# Nanobody substitutions against a HicA family toxin

A proline stands out in this site on a bacterial HicA family toxin, part of a type II toxin-antitoxin system: side chains from every binding loop of the starting nanobody (CDR1, CDR2 and CDR3) gather around it. All structures and binding effects here are computed, not measured.

Target sequence: MSEFLELKRNEFEAFLLRFSRPGSLKFRNNKWVGLNREGKPFTVHVKHGSTRKYPPPLIKAVAKDLKVSLEEFQEWHKNL

Starting nanobody: QVQLQESGGGLVQPGGSLRLSCAASGFKFYFAVMSWVRQAPEKGLEWVSTIDSYGKFIYYKDSVKGRFTVSRDNAKNTLYLQMNSLKPEDAAQYYCARVLRFDGDDGRVSFDLRGQGTQVTVSS

Structure prediction before any mutation:
Amino acid sequence: MSEFLELKRNEFEAFLLRFSRPGSLKFRNNKWVGLNREGKPFTVHVKHGSTRKYPPPLIKAVAKDLKVSLEEFQEWHKNL
Amino acid sequence: QVQLQESGGGLVQPGGSLRLSCAASGFKFYFAVMSWVRQAPEKGLEWVSTIDSYGKFIYYKDSVKGRFTVSRDNAKNTLYLQMNSLKPEDAAQYYCARVLRFDGDDGRVSFDLRGQGTQVTVSS
């Protein structure tokens, strides 16, 4: 029953920082853009001004773009 | 207890070298993106360098490129800064920091943890 988990905004930003190329991350026009660790681009759309929770289906989709396995996610998350 | 401890500062002549160390404890160092920042008297904090959690992607302020080398040893929970060809303008209190946010285009950095720092003095 292991699944990707909901993240708060600051946890989501830490997730992107940890699993992307840190210098590539930009937040513009309500979007995060950057490069995953393999150098491939990704984009995550977010609502303007949102401090909201990021639900598991979004986290799963972002993890796929970042090439983050469920196991890597779980290890990272429990060490927040 | 979550902690960062800098060491290795001192007094050097212009053109000299120093190697700074930063010992991390109380958190999973290998998950952290880390930076060096510095502060001269009556100035704000200035970003110097950022290194990703694996030591693969490394960023430097333009004025230190080619002179400074950041590195990390995740097995020892330690961050390093090798400073060569030191100039009077490099004199500052140097801090290591655990990064929350980093913009690679302009070097804007925010962090949630830093040490007490280590002083670098360059005599002219």

Numbering runs sequentially along each chain, not by an antibody scheme, which makes that proline target Pro22. Every substitution is made in the nanobody, and each variant is compared with the baseline, the best design so far, which is initially the starting sequence.

## 1. Arginine 101 to phenylalanine

Changing arginine 101 to phenylalanine in CDR3 decreases predicted affinity. Arg101 rests against target Trp32, whereas the variant cannot be placed reliably on the toxin. An aromatic ring might seem a natural partner for tryptophan, but the reach or charge of arginine apparently matters more.

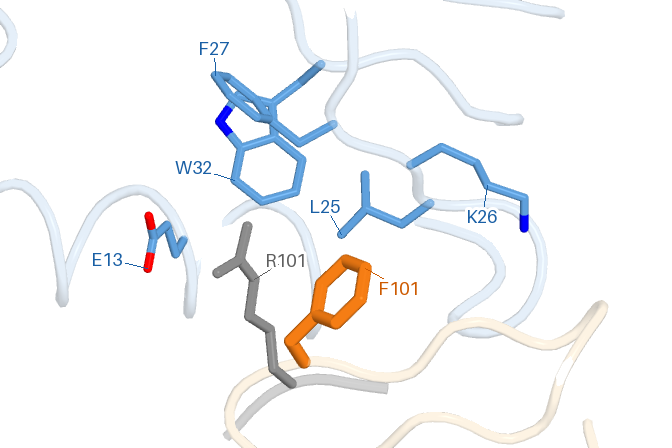
Arginine 101 to phenylalanine, with the old side chain in gray, the new one in orange, and target residues including Glu13, Lys26 and Trp32 in blue. These views use one predicted model apiece and draw its polar contacts as dashes; the text goes by what most predictions agree on, which may be fewer bonds.

## 2. Aspartate 52 to valine

The variant taking aspartate 52 to valine in CDR2 ranks far worse. Asp52 lies against target Pro22, and with valine the model finds no dependable binding arrangement. A nonpolar group could in principle suit the proline ring, so the loss may come from valine's branched shape or the missing carboxylate.

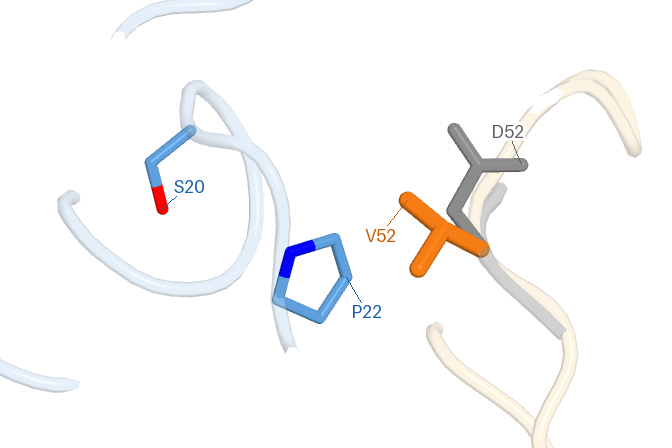
Aspartate 52 to valine, overlaid on the baseline pose beside target Ser20 and Pro22.

## 3. Aspartate 52 to methionine

With aspartate 52 to methionine, computed binding goes down sharply. The contact with target Pro22 gives way to an uncertain complex. Since branched and flexible nonpolar residues both fare poorly, the short, polar aspartate may help shape CDR2, though its contact with the target does not establish this.

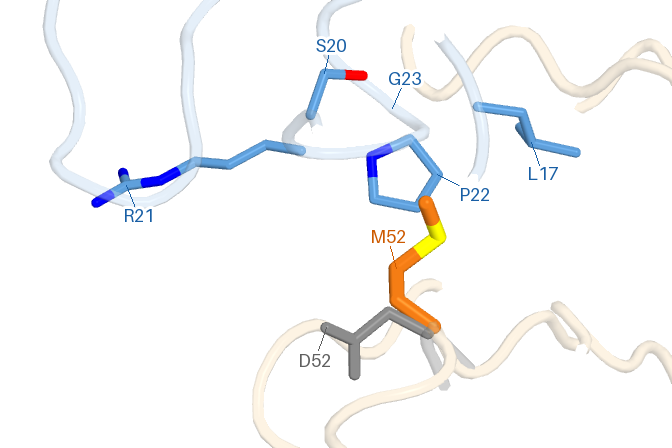
Aspartate 52 to methionine, superimposed on the baseline pose with target Leu17, Arg21, Pro22 and Gly23.

## 4. Phenylalanine 31 to arginine

Substituting phenylalanine 31 to arginine in CDR1 makes the nanobody far less likely to bind, by the model. Phe31 nestles among the target's helical residues Arg18, Glu75, Trp76 and Asn79, while the variant has no trustworthy placement. Arginine could pair with target Glu75, but it probably fills this space poorly and brings positive charge near target Arg18.

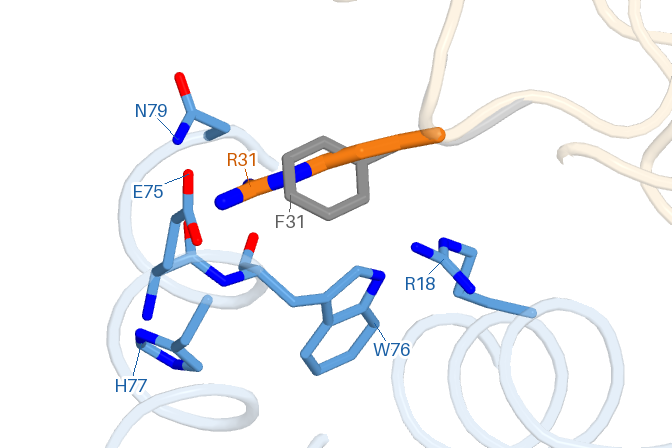
Phenylalanine 31 to arginine, set on the baseline pose among target Arg18, Glu75, Trp76 and Asn79.

## 5. Tyrosine 59 to phenylalanine

A nanobody carrying tyrosine 59 to phenylalanine in CDR2 is predicted to bind much worse. Tyr59 touches target Gly23 and hydrogen-bonds to its backbone, and the modelled complex becomes unreliable with Phe59. Only the hydroxyl is removed, which points to that hydrogen bond as an important anchor.

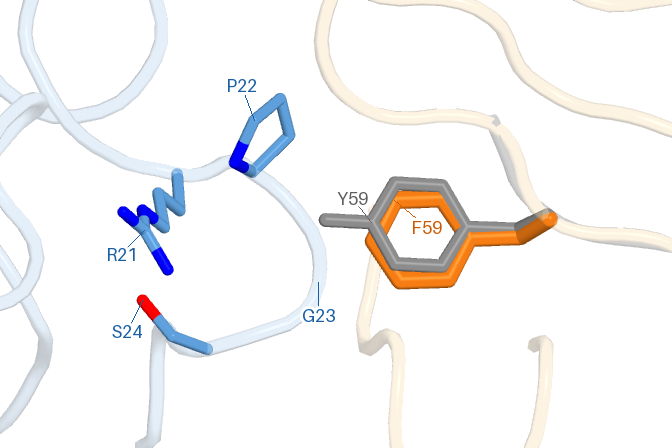
Tyrosine 59 to phenylalanine, overlaid on the baseline pose next to target Arg21, Pro22, Gly23 and Ser24.

## 6. Tyrosine 59 to asparagine

Taking tyrosine 59 to asparagine greatly decreases predicted affinity. The variant's position is too uncertain to assign contacts. Asparagine can form hydrogen bonds, but is probably too short to reach the backbone of target Gly23. Together with the phenylalanine variant, this suggests a need for both the ring and its polar tip.

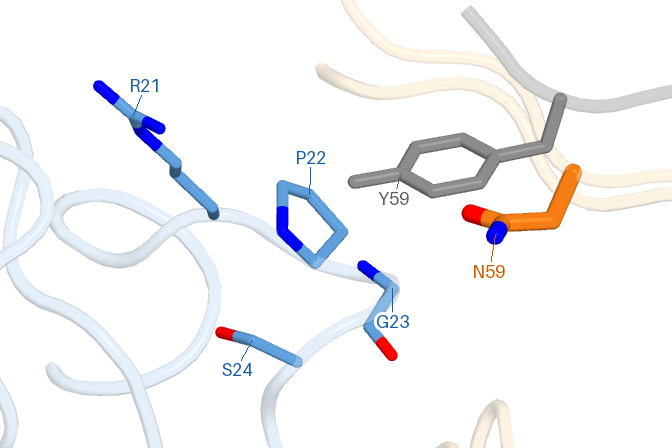
Tyrosine 59 to asparagine, shown with target Arg21, Pro22, Gly23 and Ser24.

## 7. Phenylalanine 102 to tyrosine

In CDR3, phenylalanine 102 to tyrosine ranks far worse than the baseline. Phe102 covers target Pro22 and Gly23, and no convincing complex emerges with tyrosine. The added hydroxyl may lack room or a polar partner, as burying such a group without a hydrogen bond is costly.

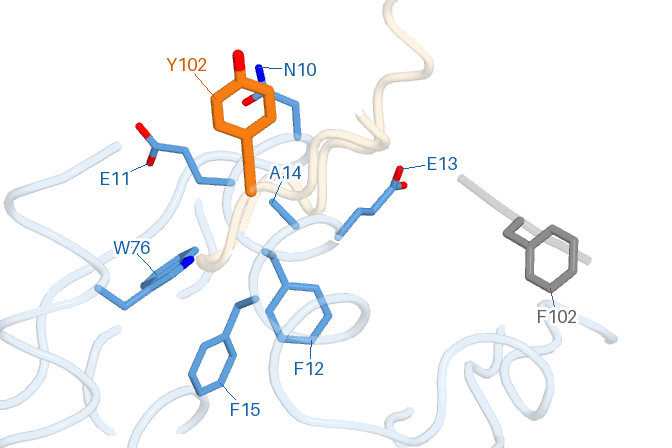
Phenylalanine 102 to tyrosine, placed on the baseline pose with target Asn10 through Phe15 and Trp76.

## 8. Serine 53 to leucine

After the substitution of serine 53 to leucine in CDR2, computed binding goes down steeply. Ser53 sits against target Arg18 and hydrogen-bonds to it, whereas the variant's orientation is unresolved. Leucine's side chain cannot make that bond, and its bulk may crowd the arginine.

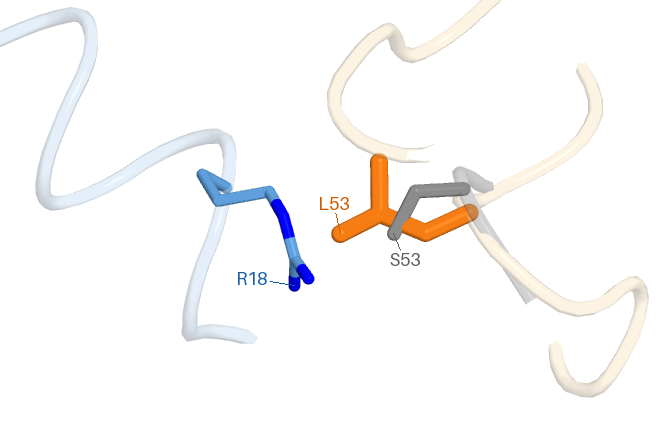
Serine 53 to leucine, superimposed on the baseline pose beside target Arg18.

## 9. Serine 53 to aspartate

Changing serine 53 to aspartate gives a variant predicted to bind far worse. A salt bridge might be expected to replace the hydrogen bond to target Arg18, yet the model offers no credible arrangement. Both replacements are larger than serine, so tight space is a plausible explanation. Aspartate also adds a negative charge beside the nanobody's own Asp52.

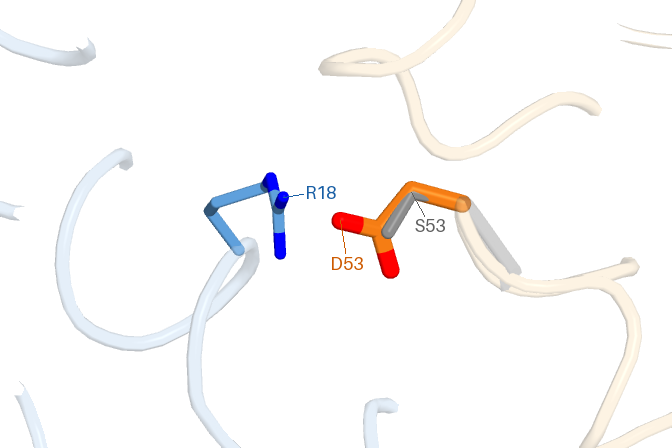
Serine 53 to aspartate, overlaid on the baseline pose with target Arg18.

## 10. Phenylalanine 57 to leucine

For phenylalanine 57 to leucine in CDR2, predicted affinity decreases by a wide margin. Phe57 leans on Arg21 in a target loop, and the leucine variant cannot be positioned with any certainty. A flat aromatic face is a good partner for arginine, and nonpolar character alone seems unable to replace it.

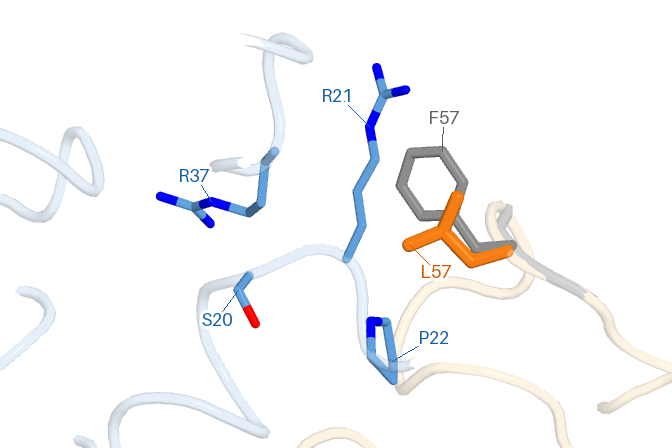
Phenylalanine 57 to leucine, set on the baseline pose near target Arg21, Pro22 and Arg37.

## 11. Aspartate 105 to glutamate

The CDR3 substitution aspartate 105 to glutamate leaves computed binding about the same. Either residue contacts Lys26 on a target strand and forms a salt bridge with it. The flexible lysine probably accommodates the extra length as long as the charge is kept. The baseline retains Asp105.

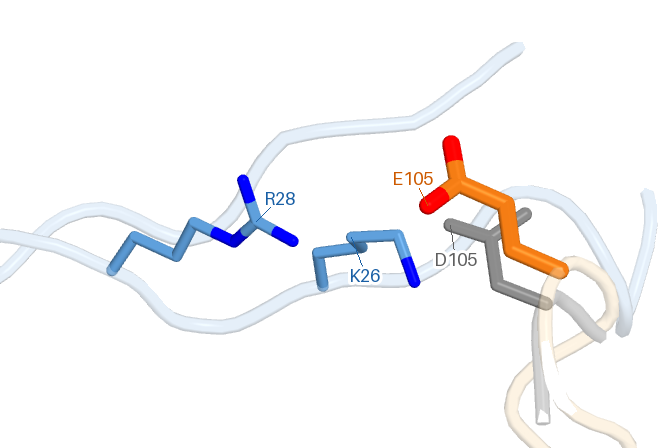
Aspartate 105 to glutamate, shown with target Lys26 and Arg28.

## 12. Valine 33 to phenylalanine

With valine 33 to phenylalanine in CDR1, the design is much less likely to bind, by the model. Val33 fits against target Leu17 and Pro22, but no well-defined complex is found with Phe33. Both side chains are nonpolar, so the likely problem is a ring too large for the gap.

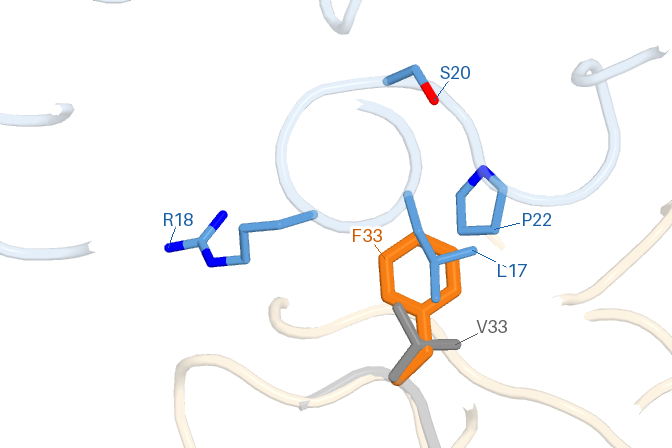
Valine 33 to phenylalanine, placed on the baseline pose among target Leu17, Arg18, Ser20 and Pro22.

## 13. Arginine 101 to asparagine

The substitution arginine 101 to asparagine ranks far worse. In place of the contact with target Trp32, there is only a doubtful binding arrangement. Phenylalanine costs less at this position, which suggests that a large side chain preserves part of what arginine supplies and a short amide does not.

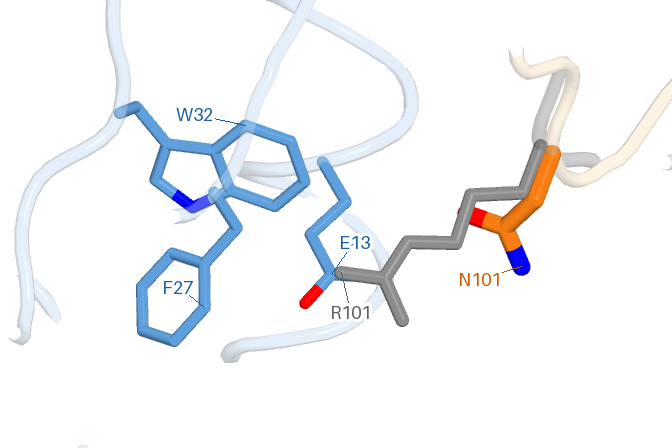
Arginine 101 to asparagine, overlaid on the baseline pose with target Glu13, Phe27 and Trp32.

## 14. Aspartate 103 to tyrosine

On changing aspartate 103 to tyrosine in CDR3, computed binding goes down greatly. Asp103 forms a salt bridge with target Lys26, and the variant's contacts cannot be read reliably. The lost charge, the added bulk or an altered loop shape could each be responsible. The starting sequence remains the baseline.

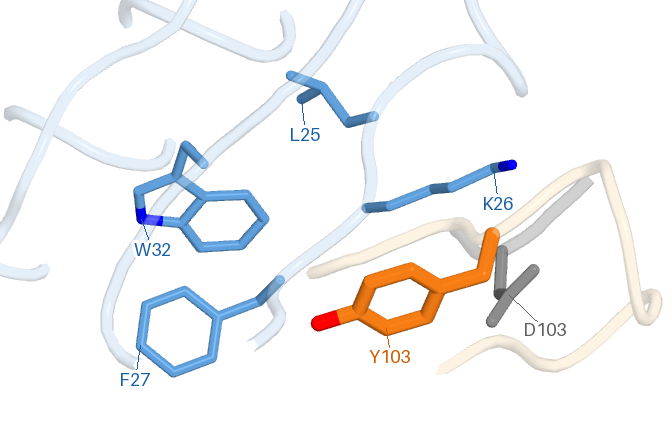
Aspartate 103 to tyrosine, shown with target Leu25, Lys26, Phe27 and Trp32.

## 15. Glycine 104 to leucine

Taking glycine 104 to leucine in CDR3 greatly increases predicted affinity. Gly104 only grazes target Gly23 and Lys26, whereas Leu104 settles against Gly23. A glycine in the target leaves its backbone exposed, and leucine plausibly helps by covering that surface.

The salt bridge from nanobody Asp103 to target Lys26 disappears, so it is dispensable in this variant. Leu104 is carried forward in the new baseline.

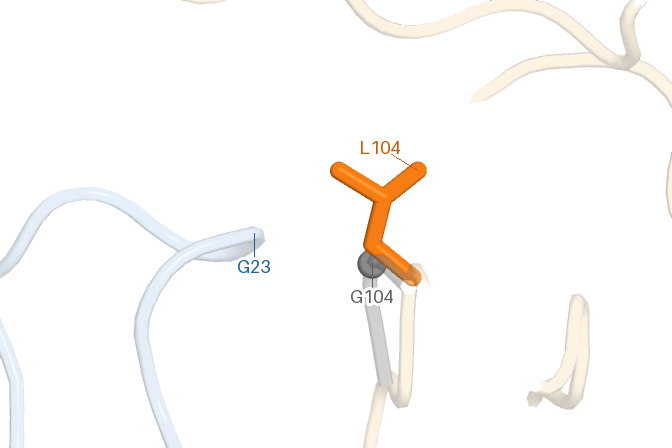
Glycine 104 to leucine, shown beside target Gly23.

## 16. Leucine 104 to threonine

The variant with leucine 104 to threonine is predicted to bind far worse than the new baseline. Leu104 covers target Gly23, while threonine leaves the model unsure how the proteins meet. Shorter, more polar and branched near the backbone, threonine probably cannot supply the same nonpolar reach. Leu104 stays.

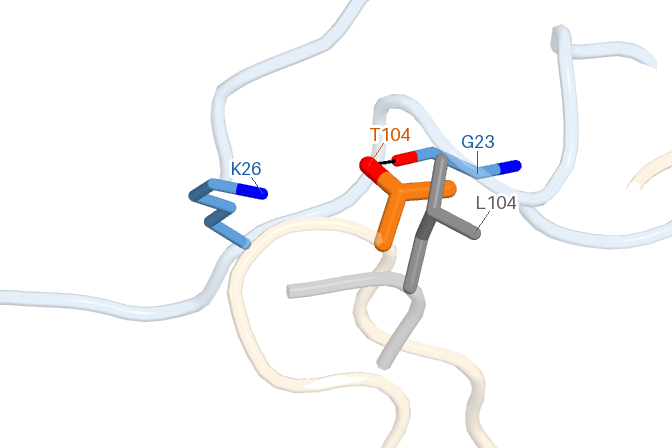
Leucine 104 to threonine, shown with target Gly23 and Lys26.

## 17. Tyrosine 54 to glutamate

In CDR2, tyrosine 54 to glutamate ranks better. In the baseline, Tyr54 lies along target Arg18 and hydrogen-bonds to it, while Glu54 instead forms a salt bridge with Arg37 in a target loop. A negative charge appears to suit this arginine-rich patch well enough to outweigh the lost ring. Glu54 joins the baseline.

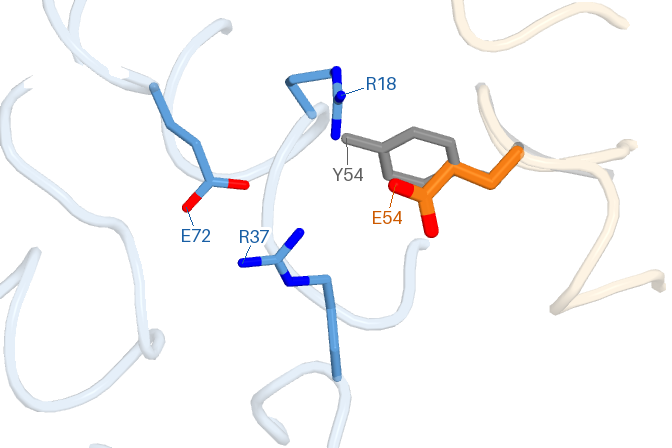
Tyrosine 54 to glutamate, shown with target Arg18, Arg37 and Glu72.

## The resulting design

The best design overall combines glycine 104 to leucine with tyrosine 54 to glutamate. It ranks far better than the start, and its interface is predicted with confidence.

Final nanobody: QVQLQESGGGLVQPGGSLRLSCAASGFKFYFAVMSWVRQAPEKGLEWVSTIDSEGKFIYYKDSVKGRFTVSRDNAKNTLYLQMNSLKPEDAAQYYCARVLRFDLDDGRVSFDLRGQGTQVTVSS

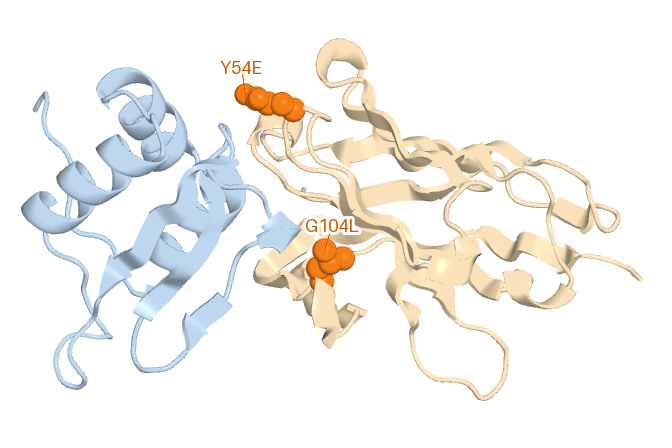
The whole final complex, with the target in pale blue, the nanobody in pale orange, and its substituted side chains, Glu54 and Leu104, as orange spheres.

## What this target wants from a binder

The predictions favor close coverage of target Pro22 and Gly23. The nanobody provides it with a short aspartate at 52, a tyrosine at 59 that hydrogen-bonds to the target backbone, a phenylalanine at 102 and a leucine at 104. Compact nonpolar residues, Val33 and the untested Val99, meet target Leu17. Aromatic rings are preferred at nanobody position 31, against target Arg18 and Trp76, and at 57, against target Arg21.

Around this core, the model favors specific polar pairings: nanobody Ser53 with target Arg18, Glu54 with target Arg37, and either acidic residue at 105 with target Lys26. Arginine is the best residue tried at nanobody position 101. In the final complex it forms a salt bridge with target Glu13, despite the like charge of target Arg9 nearby.

The predictions argue against larger side chains at nanobody positions 33 and 53, nonpolar ones at 52, arginine at 31, tyrosine at 103 and threonine at 104. Even removing the hydroxyl at 59 or adding one at 102 carries a large predicted cost. Charge matching also seems to depend on geometry: facing the target's arginines, glutamate is favored at 54, while aspartate is strongly disfavored at neighboring 53.